User: The binding site on the BRCT domain of Phytoplasma australiense DNA ligase poses an awkward problem: nonpolar side chains lie among acids and lysines, so a binder needs greasy contacts and well-placed polar ones side by side. Here is the target, then a starting nanobody.

Target: KAPNFFTNKKVVLTGSLQNYTRSQIKKLLIQKGAIINDALSSQTHLLITGANPGSKLQKAKTLNIQIIEEKELEELIQEK

Starting binder: EVQLVESGGGLVQAGGSLRLSCVASGIDVSKRALAWYRQPPGNERDWVATIVRSNLLYADSVKGRFTVSRDNAKNTLYLQMNSLEPEDTATYYCWDFGEQIWGQGTLVTVSS

Predicted complex (target, then binder):
Amino acid sequence: KAPNFFTNKKVVLTGSLQNYTRSQIKKLLIQKGAIINDALSSQTHLLITGANPGSKLQKAKTLNIQIIEEKELEELIQEK
Amino acid sequence: EVQLVESGGGLVQAGGSLRLSCVASGIDVSKRALAWYRQPPGNERDWVATIVRSNLLYADSVKGRFTVSRDNAKNTLYLQMNSLEPEDTATYYCWDFGEQIWGQGTLVTVSS
């Protein structure tokens, strides 16, 4: 059985993705079992950044939250 | 044919270190999102670490102790495991997100 990288991960989105609307990517990630939050906390597992990520990028760095960009997101959501 | 072959497992004392290797054929390790998973005895496979482009991602339980890396010339993914604990006992598997295939696994046993 193929693993799903996003299952049970608490994810925050920031910035603008080039290939997805915010609604499209939230729906996809929820379908993969992610928990989408609006704000970063110490319990956040992952920040996904698009263009112009603003203050959330620096906050994630301060909290040592793992950060991926859209190209990395696209590689991790691939399905056969 | 795409293959992933893990090696480097063995018996080690708590506090010790091991480096696992995953040699790939049929894919270019430098161009893939790759991961290590582990299956403790009697349990499900758990995510350990992922390398995707230049980004390194870790499960909370291994942060600061484990390091994932790759050697593109040898087409090999590594997992450096330091400060091993008995809870790290598992069969470790390499995973390629692109082809969605597993290696055969390598057993790590950490004695107390």
């Amino acid at each position: 059985k193929a693993p799903n990288f996003f299952t049970n991960k608490k994810v925050v989105l920031t910035g603008s993705l080039q290939n997805y609307t915010r609604s499209q990517i939230k729906k996809l990630l929820i379908q993969k079992g992610a928990i989408i939050n609006d704000a970063l906390s110490s319990q956040t597992h992952l920040l996904i950044t698009g263009a112009n990520p603003g203050s959330k990028l620096q906050k994630a760095k301060t909290l040592n939250i793992q950060i991926i960009e859209e190209k990395e997101l696209e590689e991790l959501i691939q399905e056969k | 044919e795409v293959q992933l072959v893990e090696s480097g497992g063995g018996l080690v004392q708590a506090g010790g270190s091991l480096r696992l290797s995953c040699v790939a054929s049929g894919i270019d390790v430098s161009k893939r999102a790759l991961a290590w998973y582990r299956q403790p005895p009697g349990n499900e496979r758990d995510w350990v670490a992922t390398i995707v482009r230049s980004n390194l991602l870790y499960a909370d339980s291994v942060k600061g102790r484990f390091t994932v890396s790759r050697d593109n010339a040898k087409n090999t993914l590594y997992l450096q495991m330091n400060s091993l604990e008995p809870e790290d006992t598992a069969t470790y598997y390499c995973w390629d997100f692109g082809e969605q295939i597993w290696g055969q696994g390598t057993l790590v046993t950490v004695s107390s």

Advisor: Numbering runs sequentially along each chain. On the target, Pro3, Phe5, Ile68 and Leu76 offer nonpolar surface, while Glu69, Glu72, Glu75 and Glu79 bring negative charge and Lys71 and Lys80 positive. The binder's Trp47, Leu57, Trp95 and Phe97 cover much of the nonpolar part; its Arg53 forms a salt bridge with target Glu75, and its Asn55 hydrogen-bonds to Glu72 and the backbone of Ile67. All of this, structures and verdicts on binding alike, is computed; none of it has been measured.

User: Start with CDR1. Binder Ala33 only just reaches target Glu75 and Leu76. Briefly: Ala33→Val and predicted binding?

Advisor: Improves it, by the predictions. Val33 now rests against Glu75, although the binder's Val52 loses its contact with Glu75 and Gln100 its hydrogen bond to the backbone of Gln78. The larger nonpolar side chain probably fills space that alanine leaves open. Val33 is carried forward in the best design so far.

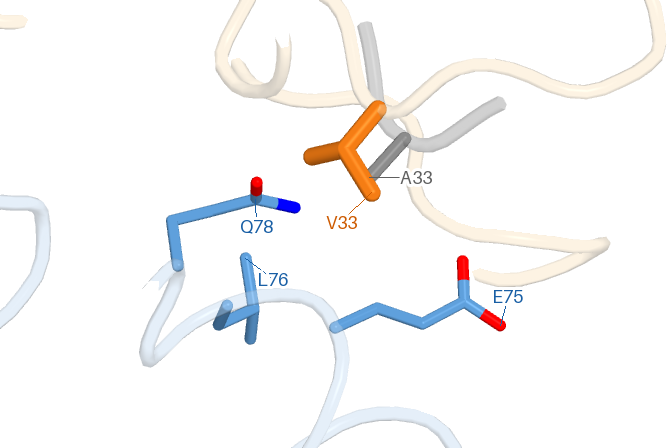
Ala33→Val near target Glu75, Leu76 and Gln78, with the old side chain gray, the new one orange and the target blue. Dashes in these pictures mark polar contacts in a single prediction; the discussion ignores those that don't recur across predictions.

User: Val33 now touches Glu75. Pick the right word for the Val33→Pro variant's predicted binding: stronger or weaker?

Advisor: Neither; the two are predicted to be about equal. Pro33 touches both Glu75 and Leu76, and it is also compact and nonpolar, which may be why little changes. The best design so far keeps Val33.

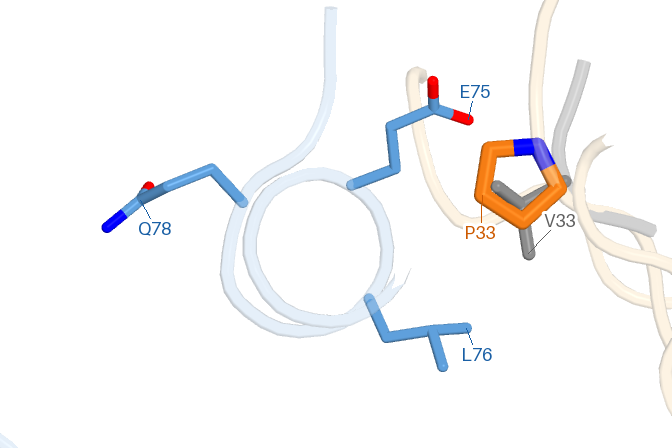
Val33→Pro, with target Glu75, Leu76 and Gln78.

User: Next, CDR2 and CDR3 together. Val52 lies against target Glu72 and Leu76, and Phe97 against Phe5 and Leu76. Does the Val52→Ala + Phe97→Leu variant hold on to the target more tightly?

Advisor: Seemingly not; its predicted grip loosens by a large margin. The model gives no reliable placement for this candidate, so there are no new contacts to read. Both replacements are smaller, and lost nonpolar contact is a plausible cause, but the pair can't show which mutation matters more. Neither is kept.

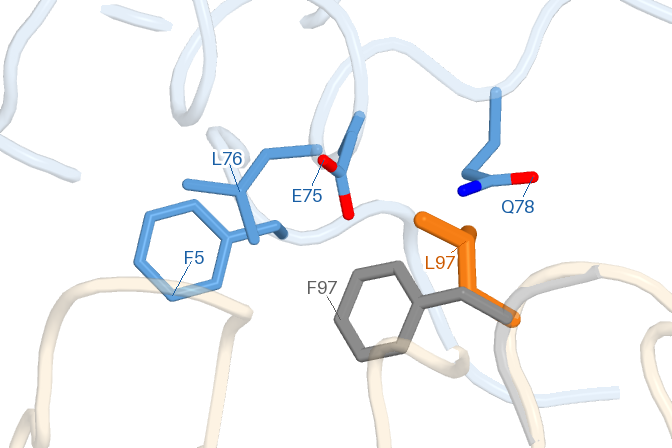
Phe97→Leu, laid onto the earlier design's pose, with target Phe5, Glu75, Leu76 and Gln78.

User: In CDR2, Thr50 touches target Phe5, and the backbone of Tyr58 hydrogen-bonds to Gln66. Briefly: Thr50→Arg + Tyr58→Phe and predicted binding?

Advisor: Impairs it severely, according to the predictions. Again the modelled position of the variant can't be trusted. Arg50 would bring bulk and charge towards nonpolar Phe5, which may be costly, but the share due to Phe58 is unknown. The best design so far stands.

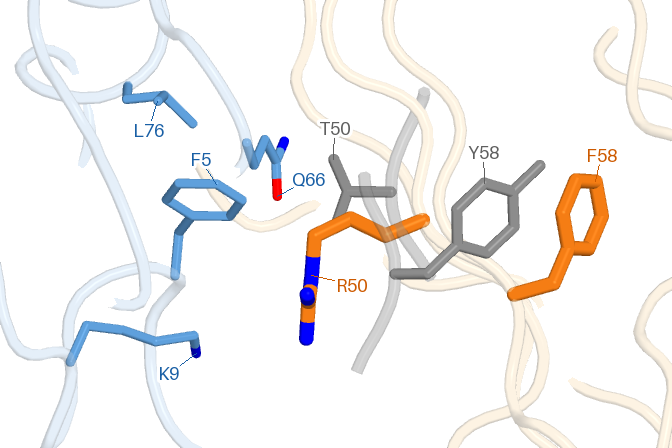
Thr50→Arg and Tyr58→Phe, with target Phe5, Lys9, Gln66 and Leu76.

User: Now the charged end of CDR2. Arg53 lies along target Lys71, Glu72 and Glu75, with a salt bridge to Glu75 but a like charge near Lys71. Asn55 hydrogen-bonds to Glu72 and the backbone of Ile67. For Arg53→Leu + Asn55→Ser, pick the word: stronger or weaker predicted binding?

Advisor: Neither; it is expected to bind about equally well. Leu53 still lies along Lys71, Glu72 and Glu75 without the salt bridge, and Ser55 keeps the bond to Glu72 but not the one to Ile67. The packing that remains may offset the lost polar contacts. The best design so far is unchanged.

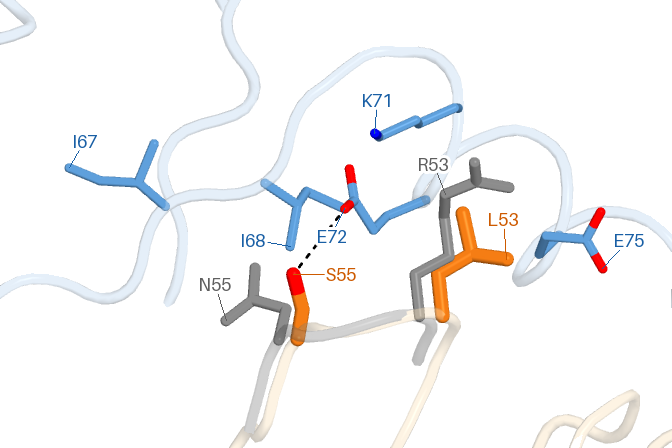
Arg53→Leu and Asn55→Ser, with target Ile67, Ile68, Lys71, Glu72 and Glu75.

User: Leu57 in CDR2 sits on target Phe5, Gln66 and Ile68, while Phe97 covers Phe5 and Leu76. Does the Leu57→Glu + Phe97→Leu variant hold on more tightly?

Advisor: Seemingly not; the predicted loss is large. No dependable pose comes with it. A negative charge at 57 would sit poorly against Phe5 and Ile68, a likely contributor, though Leu97 changes at the same time. Neither mutation is carried forward.

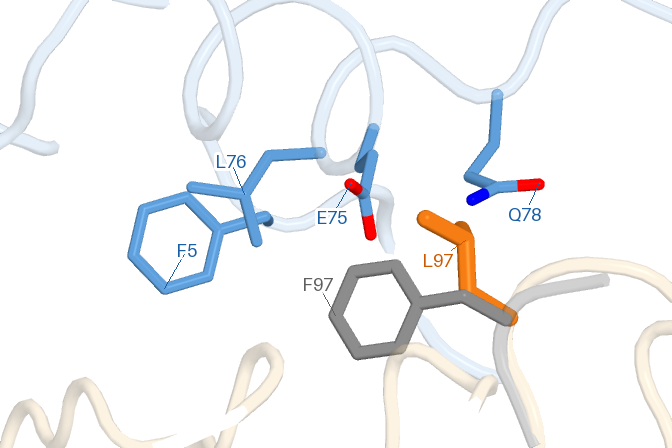
Phe97→Leu, laid onto the earlier design's pose, with target Phe5, Glu75, Leu76 and Gln78.

User: Back to Arg53, with its salt bridge to Glu75, and Asn55, with its bonds to Glu72 and Ile67. Briefly: Arg53→His + Asn55→Tyr and predicted binding?

Advisor: Impairs it, and by a lot, in the predictions. The model is too unsure to show what replaces those contacts. Tyr55 is much bulkier than asparagine and may not fit, but His53 could be at fault instead. Arg53 and Asn55 stay.

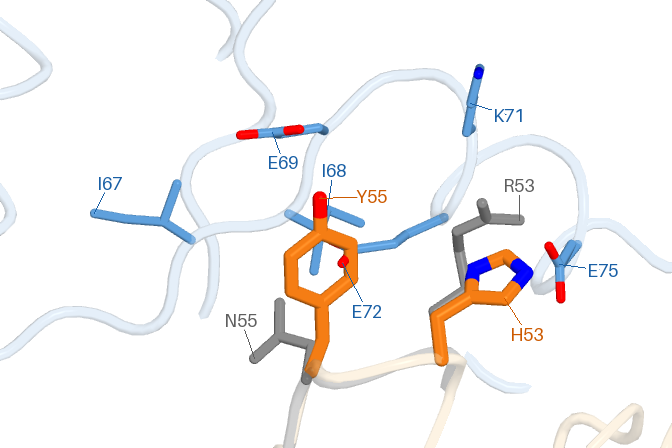
Asn55→Tyr and Arg53→His, laid onto the earlier design's pose, with target Ile67, Ile68, Glu69, Lys71, Glu72 and Glu75.

User: Val52 meets target Glu72 and Leu76; Arg53 beside it pairs with Glu75. Pick the right word for the Val52→Lys + Arg53→Ser variant's predicted binding: stronger or weaker?

Advisor: Weaker, and far so, by prediction. No contacts can be read with confidence. Lys52 could attract Glu72, yet it also puts a charge by nonpolar Leu76, which may outweigh that. Losing the Arg53 salt bridge is a less convincing cause, since the pair with Leu53 did without it at no predicted cost. The best design so far holds.

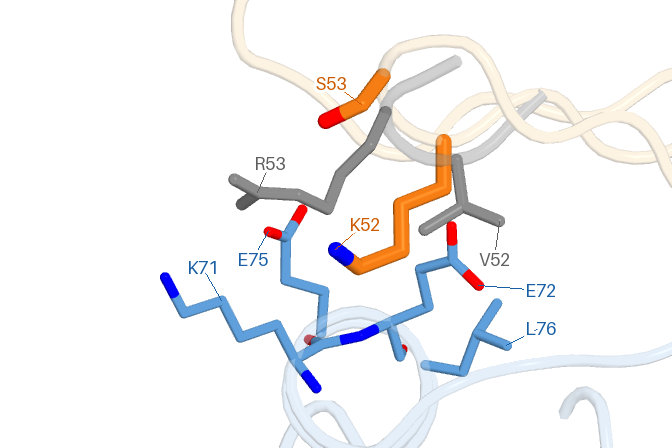
Val52→Lys and Arg53→Ser, laid onto the earlier design's pose, with target Lys71, Glu72, Glu75 and Leu76.

User: Take Asn55 by itself, with its hydrogen bonds to Glu72 and the backbone of Ile67. Does the Asn55→Arg variant hold on to the target more tightly?

Advisor: Seemingly not; its predicted grip loosens, though less drastically than in the large losses. Arg55 keeps the bond to the Ile67 backbone, forms a salt bridge with Glu69 and touches Ile67, Ile68 and Glu72, while Arg53 gains a salt bridge with Glu72. These contacts look richer, so they don't explain the loss. Asn55 remains.

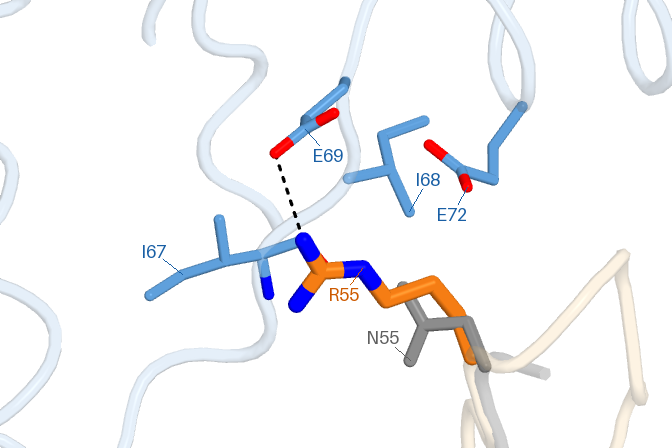
Asn55→Arg, with target Ile67, Ile68, Glu69 and Glu72.

User: Asn55 again, paired with Phe97, which covers target Phe5 and Leu76. Briefly: Asn55→Gly + Phe97→Met and predicted binding?

Advisor: Impairs it strongly, as modelled. The candidate has no trustworthy pose. Glycine has no side chain to make asparagine's hydrogen bonds, and methionine lacks phenylalanine's aromatic ring; either loss could contribute. Neither mutation is kept.

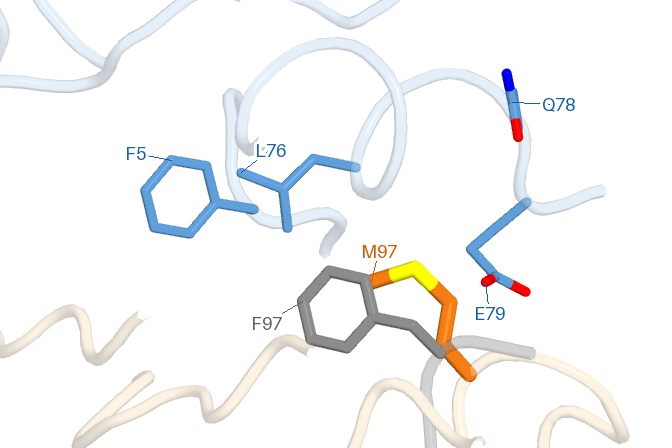
Phe97→Met, with target Phe5, Leu76, Gln78 and Glu79.

User: Leu57 alone, then, sitting on Phe5, Gln66 and Ile68. Pick the right word for the Leu57→Lys variant's predicted binding: stronger or weaker?

Advisor: Weaker, by a wide margin in the predictions. The new contacts can't be resolved, but with only one mutation the loss belongs to this position. A positive charge probably suits the nonpolar surface of Phe5 and Ile68 badly. Leu57 stays in the best design so far.

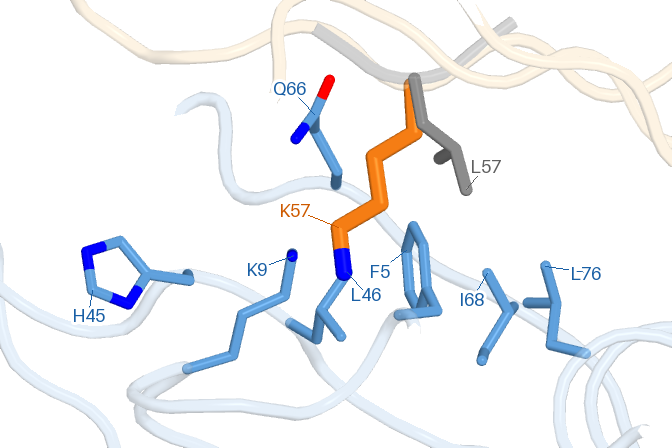
Leu57→Lys, laid onto the earlier design's pose, with target Phe5, Lys9, His45, Leu46, Gln66, Ile68 and Leu76.

User: Thr50 touches Phe5, and Trp95 in CDR3 lies on target Ala2. Does the Thr50→Met + Trp95→Ser variant hold on more tightly?

Advisor: Seemingly not; a much looser grip is predicted, without a usable pose. Serine is far smaller than tryptophan and polar, so lost nonpolar cover is a reasonable suspect, but Met50 can't be cleared. Both original residues remain.

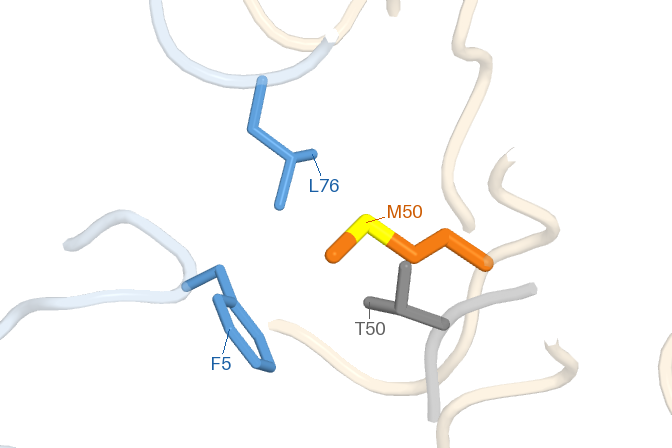
Thr50→Met, with target Phe5 and Leu76.

User: Tyr58 bonds to Gln66 through its backbone, and Gln100 in CDR3 lies against target Lys80. Briefly: Tyr58→Leu + Gln100→Gly and predicted binding?

Advisor: Improves it, the predictions say. Leu58 keeps the backbone bond, while Gly100 hardly meets Lys80. Elsewhere Val52 regains Glu75, Trp95 hydrogen-bonds to Glu79, and Phe97 reaches Glu79 too. Less bulk at 100 may let the neighbouring residues settle closer, but the pair can't be separated. Both mutations are carried forward in the new best design so far.

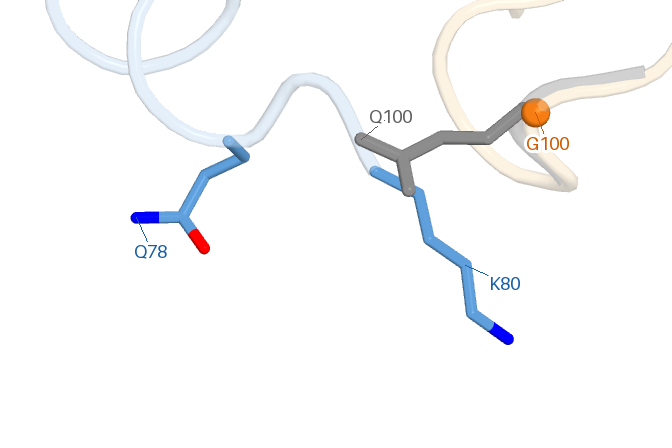
Gln100→Gly, with target Gln78 and Lys80.

User: In this new background, Val33 still rests on Glu75. Pick the right word for the Val33→Ala variant's predicted binding: stronger or weaker?

Advisor: Weaker, by a large predicted margin. Ala33 only grazes Glu75 and Leu76. Arg53 loses its packing on Glu75, Trp95 its bond to Glu79, and Phe97 a backbone-to-backbone bond with Lys80. The smaller side chain probably supports the interface less well, in keeping with the gain predicted for the reverse mutation. Val33 stays.

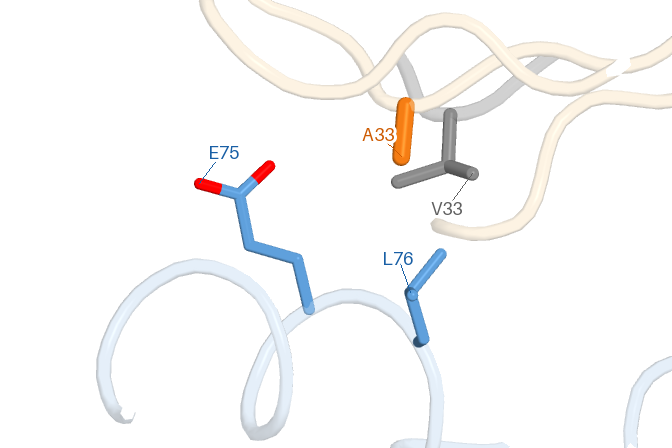
Val33→Ala, with target Glu75 and Leu76.

User: Asn55 still bonds to Glu72 and the Ile67 backbone, and Glu99 in CDR3 comes only marginally near Lys80. Does the Asn55→Arg + Glu99→Asp variant hold on more tightly?

Advisor: Seemingly not; the predicted grip is far looser. The pose is too uncertain to interpret. Aspartate keeps the negative charge on a shorter side chain, so nothing obvious explains so large a drop. Neither mutation is adopted.

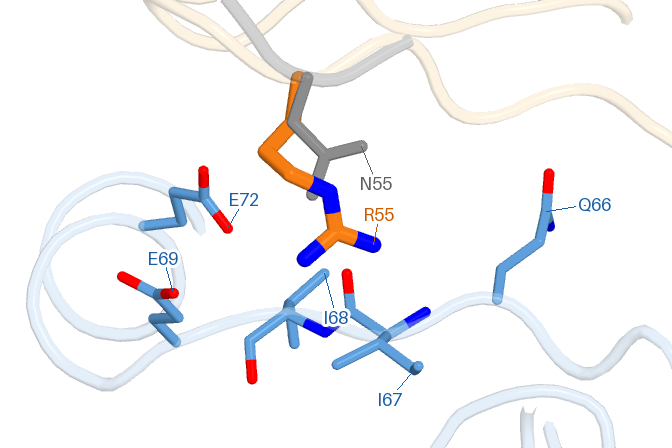
Asn55→Arg, laid onto the earlier design's pose, with target Gln66, Ile67, Ile68, Glu69 and Glu72.

User: Val52 now touches Glu72, Glu75 and Leu76, and Arg53 lies on Lys71 and Glu75 with its salt bridge to the latter. Briefly: Val52→Arg + Arg53→His and predicted binding?

Advisor: Impairs it heavily, by the model's account, and leaves no clear contacts. Arg52 would put a large charged group beside Leu76, a possible cause despite the acids nearby. His53 may contribute as well. The best design so far keeps Val52 and Arg53.

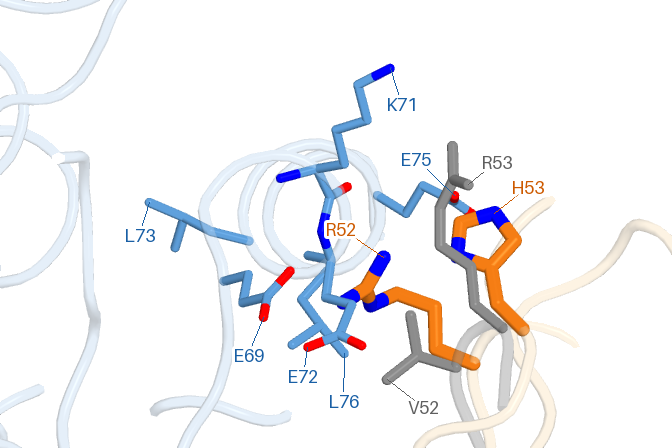
Val52→Arg and Arg53→His, laid onto the earlier design's pose, with target Glu69, Lys71, Glu72, Leu73, Glu75 and Leu76.

User: And Asn55→Arg alone in this background, giving up asparagine's bond to Glu72? Pick the word: stronger or weaker predicted binding?

Advisor: Weaker, and far so, in the predictions. No confident contacts explain it. It does show that Arg55 is enough for a large predicted loss here, without Asp99. Asn55 stays for now.

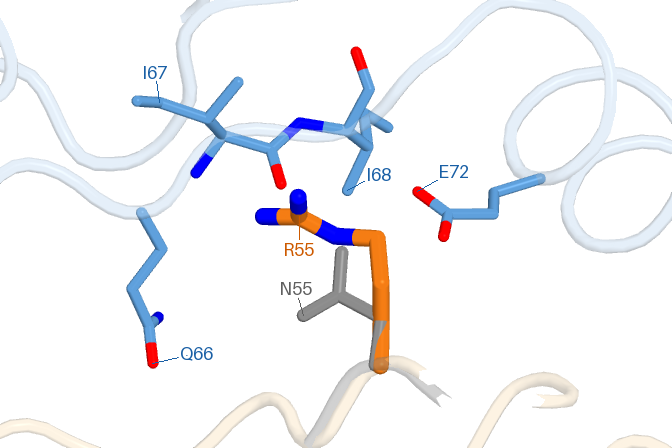
Asn55→Arg, laid onto the earlier design's pose, with target Gln66, Ile67, Ile68 and Glu72.

User: Suppose Gly98 in CDR3, which scarcely meets Lys80, changes along with Asn55. Does the Asn55→Arg + Gly98→Arg variant hold on to the target more tightly?

Advisor: Seemingly yes; tighter binding is predicted. Arg55 bonds to the Ile67 backbone, forms a salt bridge with Glu69 and packs against Glu72, while Arg53 adds a salt bridge with Glu72. Compared with Arg55 alone, Arg98 makes the difference, yet it scarcely meets Lys80, so the contacts don't say how. Both mutations are carried forward.

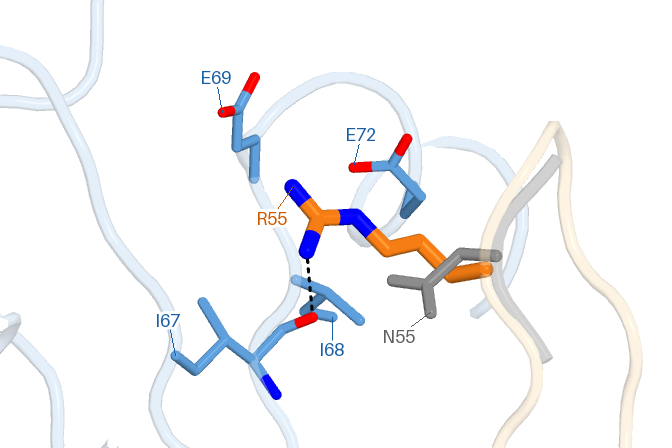
Asn55→Arg, with target Ile67, Ile68, Glu69 and Glu72.

User: Which design comes out best overall, and what does this target want from a binder?

Advisor: The best overall carries Ala33→Val, Asn55→Arg, Tyr58→Leu, Gly98→Arg and Gln100→Gly, and is predicted to bind far better than the start.

Final binder: EVQLVESGGGLVQAGGSLRLSCVASGIDVSKRVLAWYRQPPGNERDWVATIVRSRLLLADSVKGRFTVSRDNAKNTLYLQMNSLEPEDTATYYCWDFREGIWGQGTLVTVSS

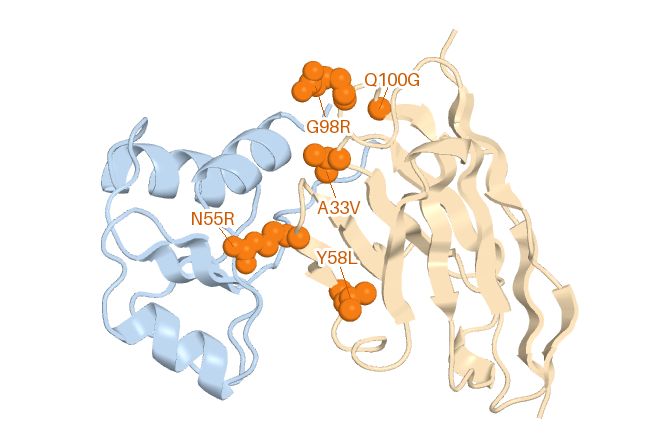
The whole final complex, target pale blue and binder pale orange, with the side chains that differ from the start as orange spheres.

The predictions favor a nonpolar core with charge kept to its edge. Position 57 needs a nonpolar side chain such as leucine against Phe5 and Ile68; lysine alone is costly there. Position 33 favors compact bulk: valine or proline over alanine. Val52, Phe97 and Trp95 look worth keeping as nonpolar cover, and Thr50 beside Phe5 is best left alone, but every replacement at these four came with another mutation, so the evidence is weaker.

At the acidic edge, Arg53 can pair with Glu72 or Glu75, though leucine there, with Ser55, is predicted to do about as well. Arg55 can reach Glu69, but it is favored only alongside Arg98, for reasons the contacts leave open. Leucine at 58 and glycine at 100 are favored as a pair, with the backbone bond to Gln66 intact. Above all, avoid putting charge against Phe5 and Ile68, and don't assume that an added salt bridge means a stronger predicted grip.